# Mutating a minibinder against a clostridial GNAT family acetyltransferase

The binder covers a surface of helices and loops on its target, a GNAT family acetyltransferase from Clostridia. Tyrosines and two adjacent phenylalanines lie there among polar and positively charged side chains, facing the first two helices of the 94-residue minibinder. All structures and outcomes here are computed predictions, not laboratory measurements.

Target sequence: MKKNVPADERQMRDMGDTPKIEETTFYHINYYLYGKAFKGSYQGMRFRLARNPLENVFFKPKEVQNAGTLMATVWPEPFSYENTDDEKKLTKEFPFSEDGKLAAVDWFNEQYESRKEEWDAAKHTDWSSLRK

Starting binder: SHNMTNDEKSNFIDQIMYSAHDVLKKNGYSDEVMEAVFNVIMDVLEEFFEKGQTKISKEDYDKIYRKLKKAVKGKMKKKDFKKLMKRIKKIMNQ

Structure prediction before any mutation:
């Protein structure tokens, strides 16, 4: 059920006019221990980086913290992660580490470049017309 | 623009989370209480940073206070809650 307009839509970070998705846009690896997903949009491509499983494990031992992965997902505009059909999503998992985070950012940029036409077609969707 | 960098935001979040954890752990609170507290803090801070705010306001502090008080109602001693909020306020005022 997609009844509420989810907080995800107000949490989407538009990266707009940068030459690429910058790794400095993402938080430290610790952020991903706090049970929150990082969500952004770049030129019609939406992306999400989150620990899998998505749980707040900050207060747990390192063994528990490191047992997860970083799950990176991309999909076309205009909907949130929760409101987008799974068949439109592409997901890849990375080690739960700062290096894994950097690799995920590289992967986001690779997905943008390799599927640019898909993202260009999506980026002009008018959000207001879809909410009537 | 002149917003906090994400490195600065990360450090700020860590300071609050570590200090809150110290109070809760030292006073013997369960993982369930800790998770509830940490989730409220993260929800509120994430909203502030998404809006491009350059500093945390008294209004932001009052929001954390109200949500935390509700989240720990009946689960946390009043004196420990005051200690928690005093630590959070100190970090937010630095």
């Amino acid at each position: 059920m997609k009844k509420n307009v989810p907080a995800d839509e107000r949490q989407m970070r538009d990266m707009g006019d940068t030459p690429k998705i910058e790794e400095t846009t993402f938080y430290h690896i610790n952020y991903y221990l706090y049970g929150k997903a990082f969500k952004g949009s770049y030129q019609g491509m939406r992306f999400r980086l989150a620990r899998n499983p998505l749980e707040n494990v900050f207060f747990k031992p390192k063994e528990v913290q490191n047992a997860g992965t970083l799950m990176a997902t991309v999909w076309p505009e205009p909907f949130s992660y929760e409101n987008t059909d799974d068949e439109k999503k592409l997901t890849k998992e990375f080690p739960f580490s700062e290096d894994g985070k950097l690799a995920a950012v590289d992967w986001f940029n690779e997905q943008y470049e390799s599927r640019k036409e898909e993202w260009d077609a999506a980026k002009h969707t008018d959000w207001s017309s879809l909410r009537k | 623009s002149h917003n906090m960098t994400n490195d600065e935001k990360s450090n700020f979040i860590d300071q609050i989370m570590y200090s809150a954890h110290d109070v809760l752990k030292k006073n013997g609170y369960s993982d369930e209480v800790m998770e509830a507290v940490f989730n409220v803090i993260m929800d509120v801070l994430e909203e502030f940073f998404e809006k491009g705010q350059t500093k945390i306001s008294k209004e932001d502090y009052d929001k954390i206070y109200r949500k935390l008080k509700k989240a720990v109602k009946g689960k946390m001693k009043k004196k420990d809650f005051k200690k928690l909020m005093k630590r959070i306020k100190k970090i937010m005022n630095q």

Mutations always refer to the binder. Each mutant is made from, and compared with, the baseline, meaning the best design so far.

## M17Y/E47Y

Problem: What follows from placing tyrosines in helices 1 and 2?

Solution: M17Y/E47Y is predicted to be strongly deleterious. Tyr17 keeps methionine's partners, target Tyr34 and Phe58, while position 47 loses a glancing contact with target Arg10. Binder Glu50 gains contacts, but Glu35 leaves target Phe59 and binder Asn39 loses its hydrogen bond to target Asn56.

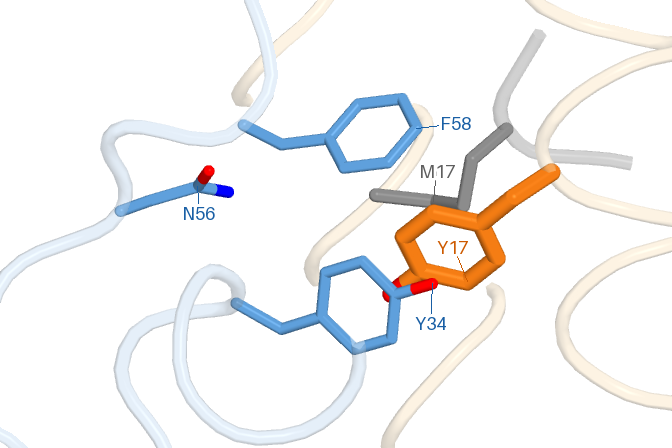
M17Y beside target Tyr34, Asn56 and Phe58, with the old side chain gray, the new one orange and target residues blue. The close-ups each come from a single predicted structure, whose polar contacts are dashed; some don't hold up in repeat predictions, and the text doesn't count them.

## D7S/M17F

Problem: How do serine and phenylalanine fare together in helix 1?

Solution: D7S/M17F underperforms in silico. Ser7 still hydrogen-bonds to target His28, and Phe17 still rests against target Tyr34 and Phe58. The unchanged contacts leave the decline unexplained.

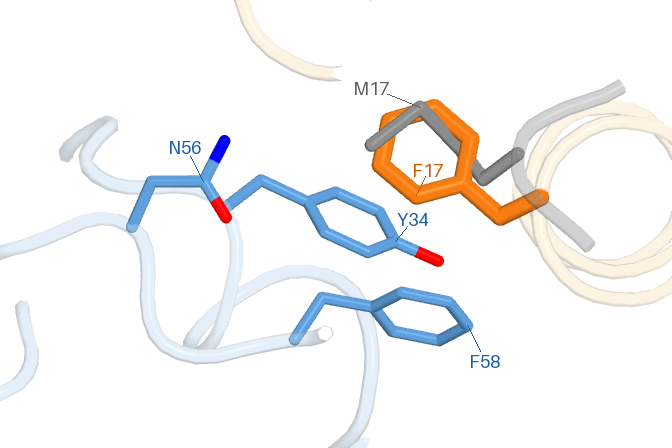
M17F near target Tyr34, Asn56 and Phe58.

## M17A/D31G

Problem: What happens when a residue shrinks in each interface helix?

Solution: M17A/D31G is far inferior by the score. Ala17 reaches target Phe58 but no longer Tyr34. Gly31 gives up aspartate's packing against target Phe59 and its salt bridge to target Lys60. Either truncation could be responsible.

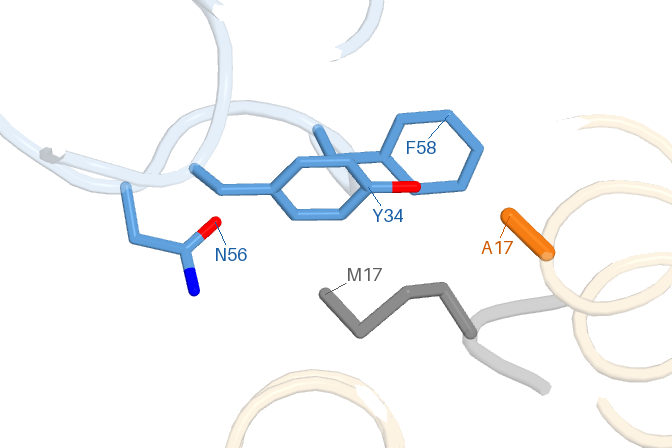
M17A with target Tyr34, Asn56 and Phe58.

## M17I/F49W

Problem: What comes of a branched residue in helix 1 and a larger ring in helix 2?

Solution: M17I/F49W is predicted to be very harmful. In the baseline, Met17 lies against target Tyr34 and Phe58, and binder Phe49 grazes target Tyr27. The mutant cannot be placed reliably, so its contacts are unknown.

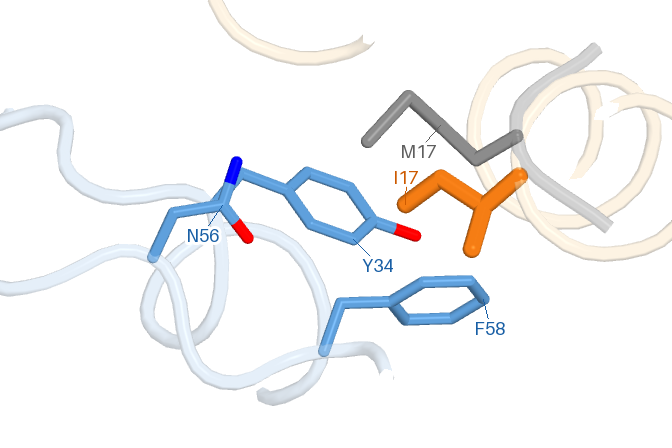
M17I, overlaid on the baseline's pose, with target Tyr34, Asn56 and Phe58.

## M42K

Problem: How does lysine compare with methionine in helix 2?

Solution: M42K is predicted to destabilize the complex severely. Met42 nestles against target Tyr31, Tyr34 and Lys36, whereas the mutant has no dependable binding arrangement. A positive charge probably sits poorly among these rings and beside another lysine.

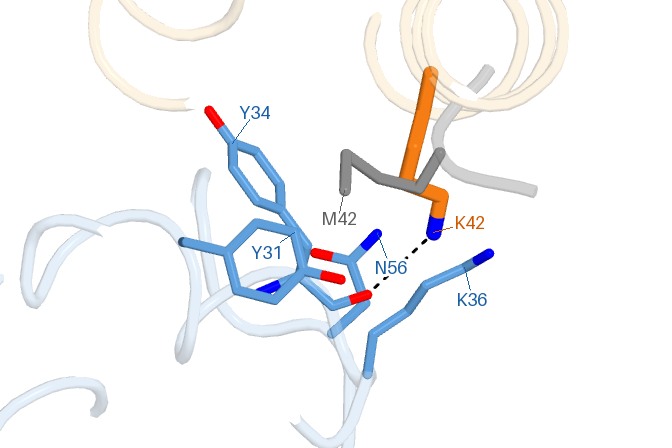
M42K among target Tyr31, Tyr34, Lys36 and Asn56.

## N39V

Problem: What does exchanging a helix 2 amide for valine do?

Solution: N39V is inferior by the score. Asn39 hydrogen-bonds to Asn56 in a target loop, while valine makes no lasting contact. Losing that bond is the likely cost, although valine also suits helices poorly.

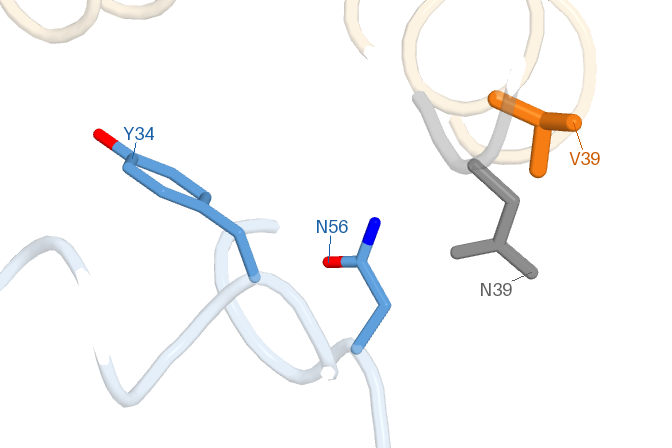
N39V near target Tyr34 and Asn56.

## E50Q

Problem: What is the effect of removing a charge late in helix 2?

Solution: E50Q is predicted to be neutral and is not kept. A salt bridge to target Arg10 gives way to packing against target Gln11, and binder Glu46 gains packing against target Tyr31. These changes may offset one another.

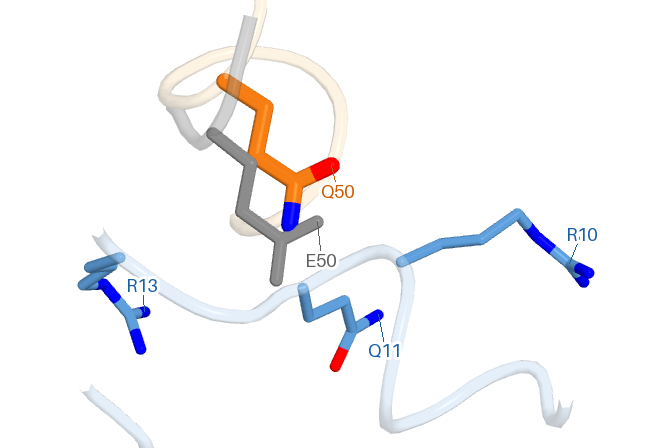
E50Q with target Arg10, Gln11 and Arg13.

## M42R

Problem: How does arginine fare at binder position 42?

Solution: M42R underperforms badly in silico. Arg42 hydrogen-bonds to the backbone of target Tyr34 but loses methionine's packing against target Tyr31 and brings positive charge close to target Lys36. Binder Asp7 also loses its bond to target His28. As with lysine, repulsion plausibly contributes.

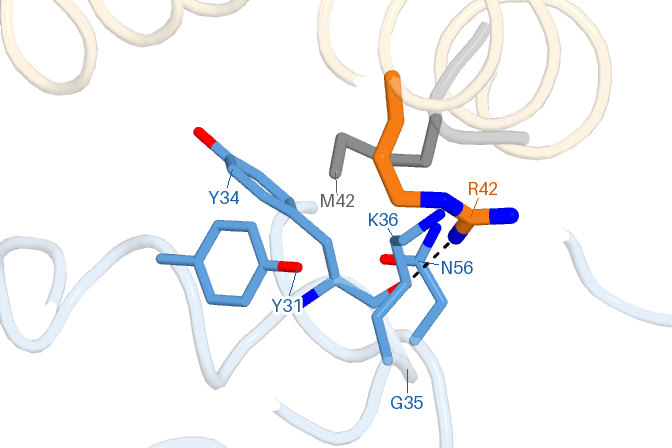
M42R among target Tyr31, Tyr34, Gly35, Lys36 and Asn56.

## M17Y

Problem: What does tyrosine at binder position 17 do alone?

Solution: M17Y is predicted to be highly deleterious even without E47Y. Contact with target Tyr34 and Phe58 persists, but binder Asn6 leaves target Tyr27 and binder Asp14 loses its bond to target Asn30. The rigid ring may shift helix 1 where flexible methionine fits.

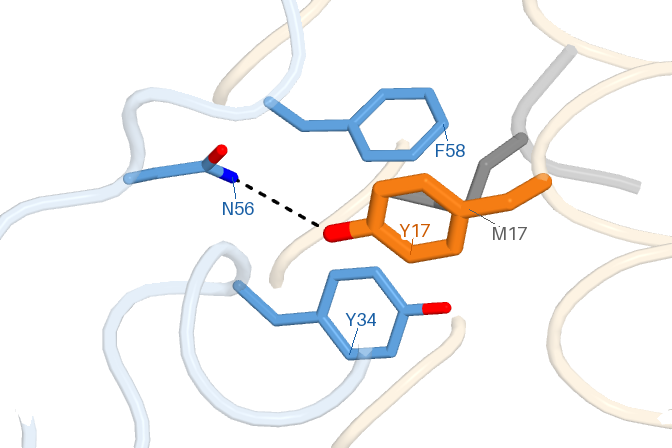
M17Y alongside target Tyr34, Asn56 and Phe58.

## Y18M/E46K

Problem: What happens when helix 1 loses a ring and helix 2 has a charge reversed?

Solution: By the score, Y18M/E46K is far inferior. Originally Tyr18 brushes target Phe58, while binder Glu46 hydrogen-bonds to target Tyr31 and touches target Lys36. No trustworthy pose emerges for the mutant. Repulsion between the lysines is plausible, but neither mutation is tested alone.

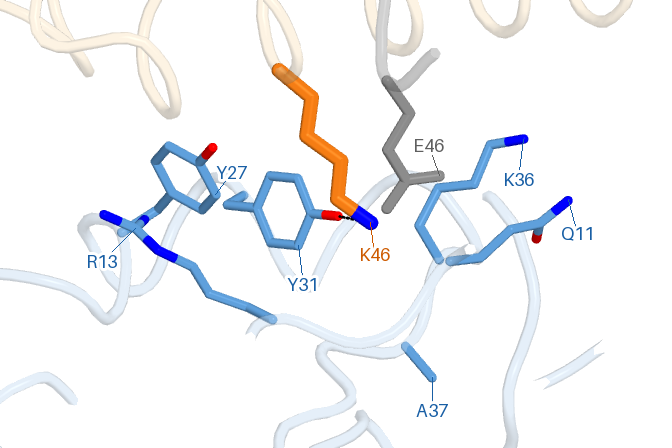
E46K with target residues including Tyr27, Tyr31 and Lys36.

## F38L

Problem: How does leucine compare with phenylalanine in helix 2?

Solution: F38L outperforms in silico and becomes the baseline. Phe38 touches target Phe58 and Phe59, whereas Leu38 here touches only the latter. Binder Ser10 and Ile13 gain packing against target Tyr27, and Ser10 adds a hydrogen bond to target His28, though binder Asp14 loses one to target Asn30. A smaller hydrophobic residue may let helix 1 settle better.

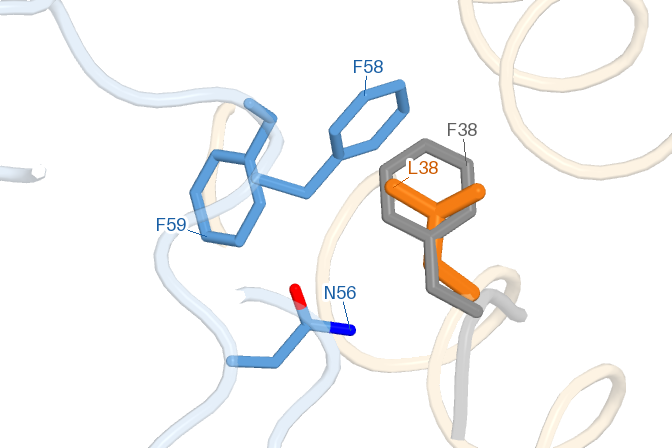
F38L beside target Asn56, Phe58 and Phe59.

## H21V/M42Y

Problem: What results from valine in helix 1 with tyrosine in helix 2?

Solution: H21V/M42Y is predicted to destabilize the complex greatly. Val21 retains contact with target Phe58 and Phe59, and Tyr42 keeps methionine's partners while hydrogen-bonding to target Tyr31. Helix 1 gains other bonds but loses contacts with target Tyr27 and His28, perhaps because the binder sits differently.

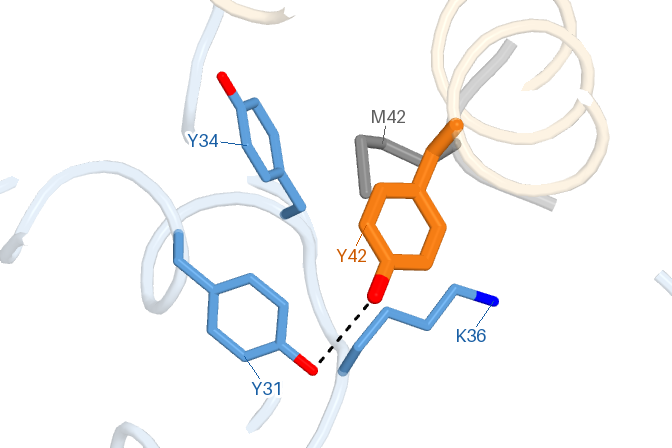
M42Y among target Tyr31, Tyr34 and Lys36.

## H21K/V40T

Problem: How do lysine in helix 1 and threonine in helix 2 fare?

Solution: H21K/V40T is predicted to be beneficial, and both mutations join the baseline. Lys21 preserves histidine's packing against target Phe58 and Phe59 and adds a hydrogen bond to the Phe58 backbone, a natural role for a long chain ending in an amine. Binder Glu46 trades its bond to target Tyr31 for a salt bridge to target Lys36, while binder Asp31 loses its bridge to target Lys60. Position 40 stays off the target, but its contribution cannot be excluded.

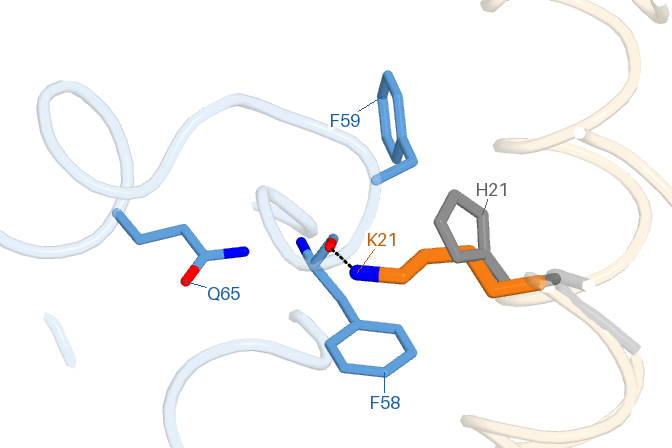
H21K near target Phe58, Phe59 and Gln65.

## G28K

Problem: What does lysine do in the loop between the interface helices?

Solution: G28K is predicted to be harmless, and the baseline stands. Neither glycine nor lysine holds a target contact here, which probably explains the indifference.

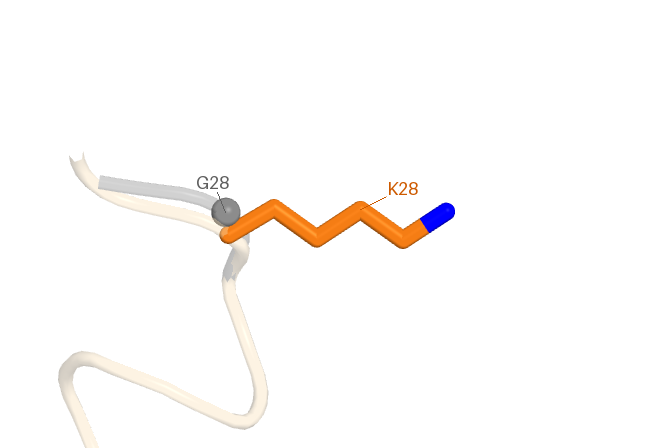
G28K, with no target residue near enough to draw.

## D14L

Problem: What happens when an aspartate in helix 1 becomes hydrophobic?

Solution: D14L is about level by the score and is not adopted. A hydrogen bond to target Tyr34 is replaced by packing against target His28, Asn30, Tyr31 and Phe58. The start of helix 1 gains contacts with target Thr24 but loses others with Tyr27 and His28, suggesting an even trade.

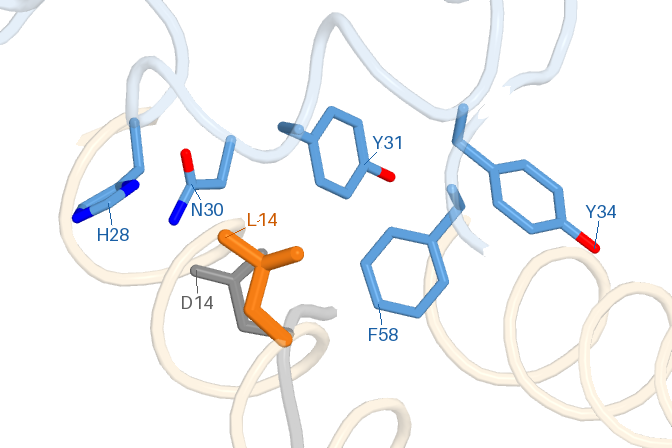
D14L among target His28, Asn30, Tyr31, Tyr34 and Phe58.

## D14P/L38E

Problem: What follows from proline in helix 1 and glutamate in helix 2?

Solution: D14P/L38E is predicted to be severely harmful. Asp14 bonds to target Tyr34 and Leu38 meets target Phe59 in the baseline, but the mutant's placement is uncertain. Proline may disrupt the helix, and glutamate may bury a charge against an aromatic ring.

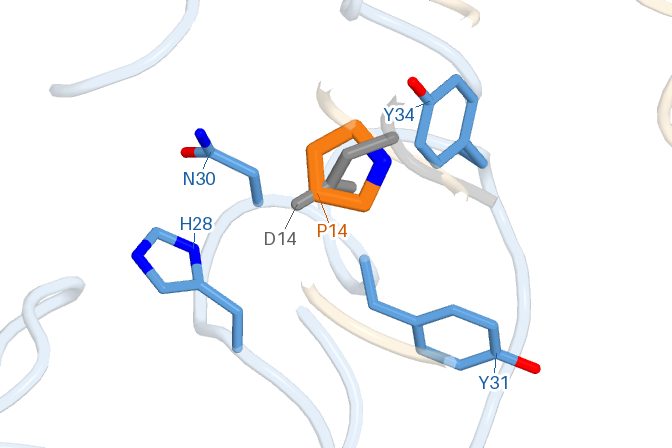
D14P with target His28, Asn30, Tyr31 and Tyr34.

## E35M

Problem: How does methionine compare with glutamate early in helix 2?

Solution: In silico, E35M roughly matches the baseline, which is retained. Both side chains lean on target Phe59, so this contact seems not to need a charge. Binder Asn6 loses contact with target Thr25 and Tyr27 without evident cost.

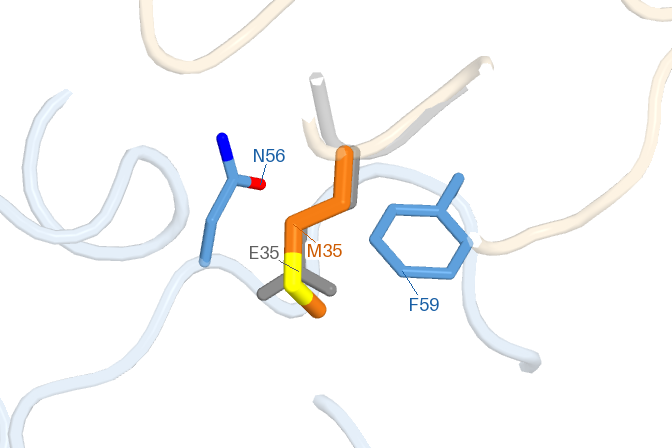
E35M beside target Asn56 and Phe59.

## D7N

Problem: What does turning an acid into an amide do early in helix 1?

Solution: D7N is predicted to be neutral and is left behind. Asn7 maintains the hydrogen bond to target His28, suggesting that an uncharged partner suffices, although binder Asn6 and Asn11 lose contacts.

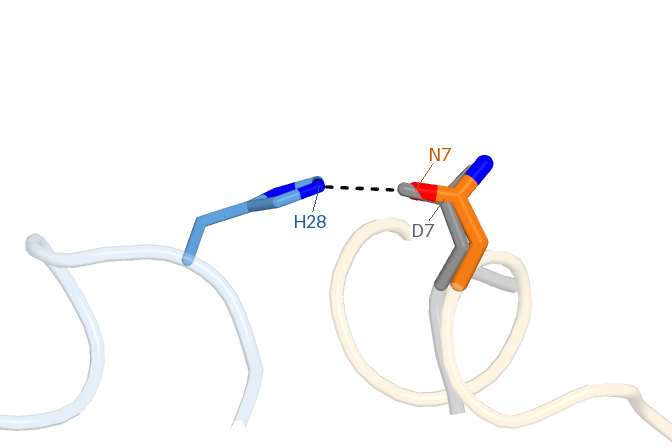
D7N next to target His28.

## E46D/D60L

Problem: What comes of a shorter acid in helix 2 and leucine in helix 3?

Solution: E46D/D60L is predicted to stabilize the complex, and both mutations are kept. Asp46 loses glutamate's salt bridge to target Lys36 but still touches it, and now hydrogen-bonds to and packs against target Tyr31, which binder Ile13 leaves. Binder Glu50 gains a salt bridge to target Lys39. Position 60 has no persistent target contact before or after, so Asp46 is the likelier, though unproven, cause.

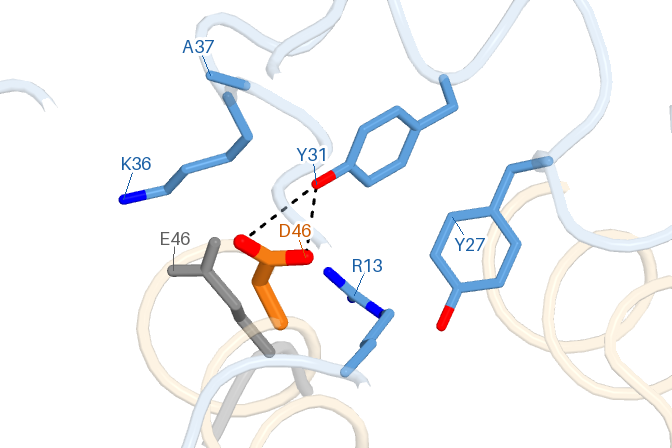
E46D with target Arg13, Tyr27, Tyr31, Lys36 and Ala37.

## What this target wants from a binder

The best design carries H21K/F38L/V40T/E46D/D60L. It is far superior to the start by the score, with a confidently predicted interface.

Final binder: SHNMTNDEKSNFIDQIMYSAKDVLKKNGYSDEVMEAVLNTIMDVLDEFFEKGQTKISKELYDKIYRKLKKAVKGKMKKKDFKKLMKRIKKIMNQ

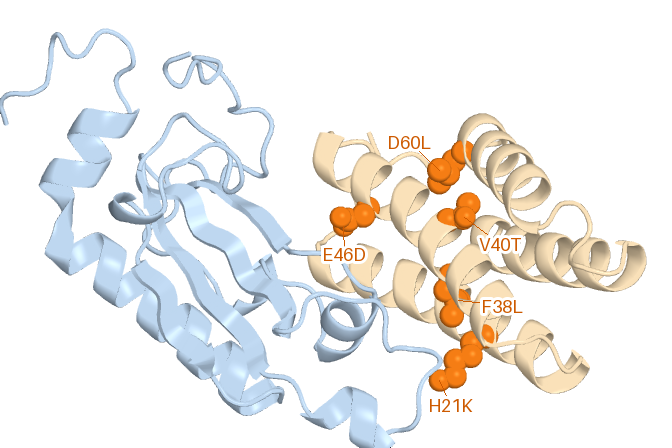
The final complex, with the target pale blue, the binder pale orange and side chains that differ from the start as orange spheres.

The predictions favor nonaromatic, hydrophobic side chains against the target's rings: Met17 on target Tyr34 and Phe58, Met42 on target Tyr31 and Tyr34, and Leu38 on target Phe59 and, in the final model, Phe58.

Around this core they favor polar partners, notably Asn39 for target Asn56. Lys21 bonding to the target's Phe58 backbone and Asp46 beside target Tyr31 and Lys36 also appear suitable, though each arrives with a second mutation. Binder positions 7, 14, 28, 35 and 50 each tolerate the single mutation tried.

The predictions argue against tyrosine at position 17, where every mutant lacking methionine underperforms, against positive charge at 42, and against valine at 39. On evidence from double mutants only, they also disfavor tyrosine at 42, lysine at 46, proline at 14 and glutamate at 38.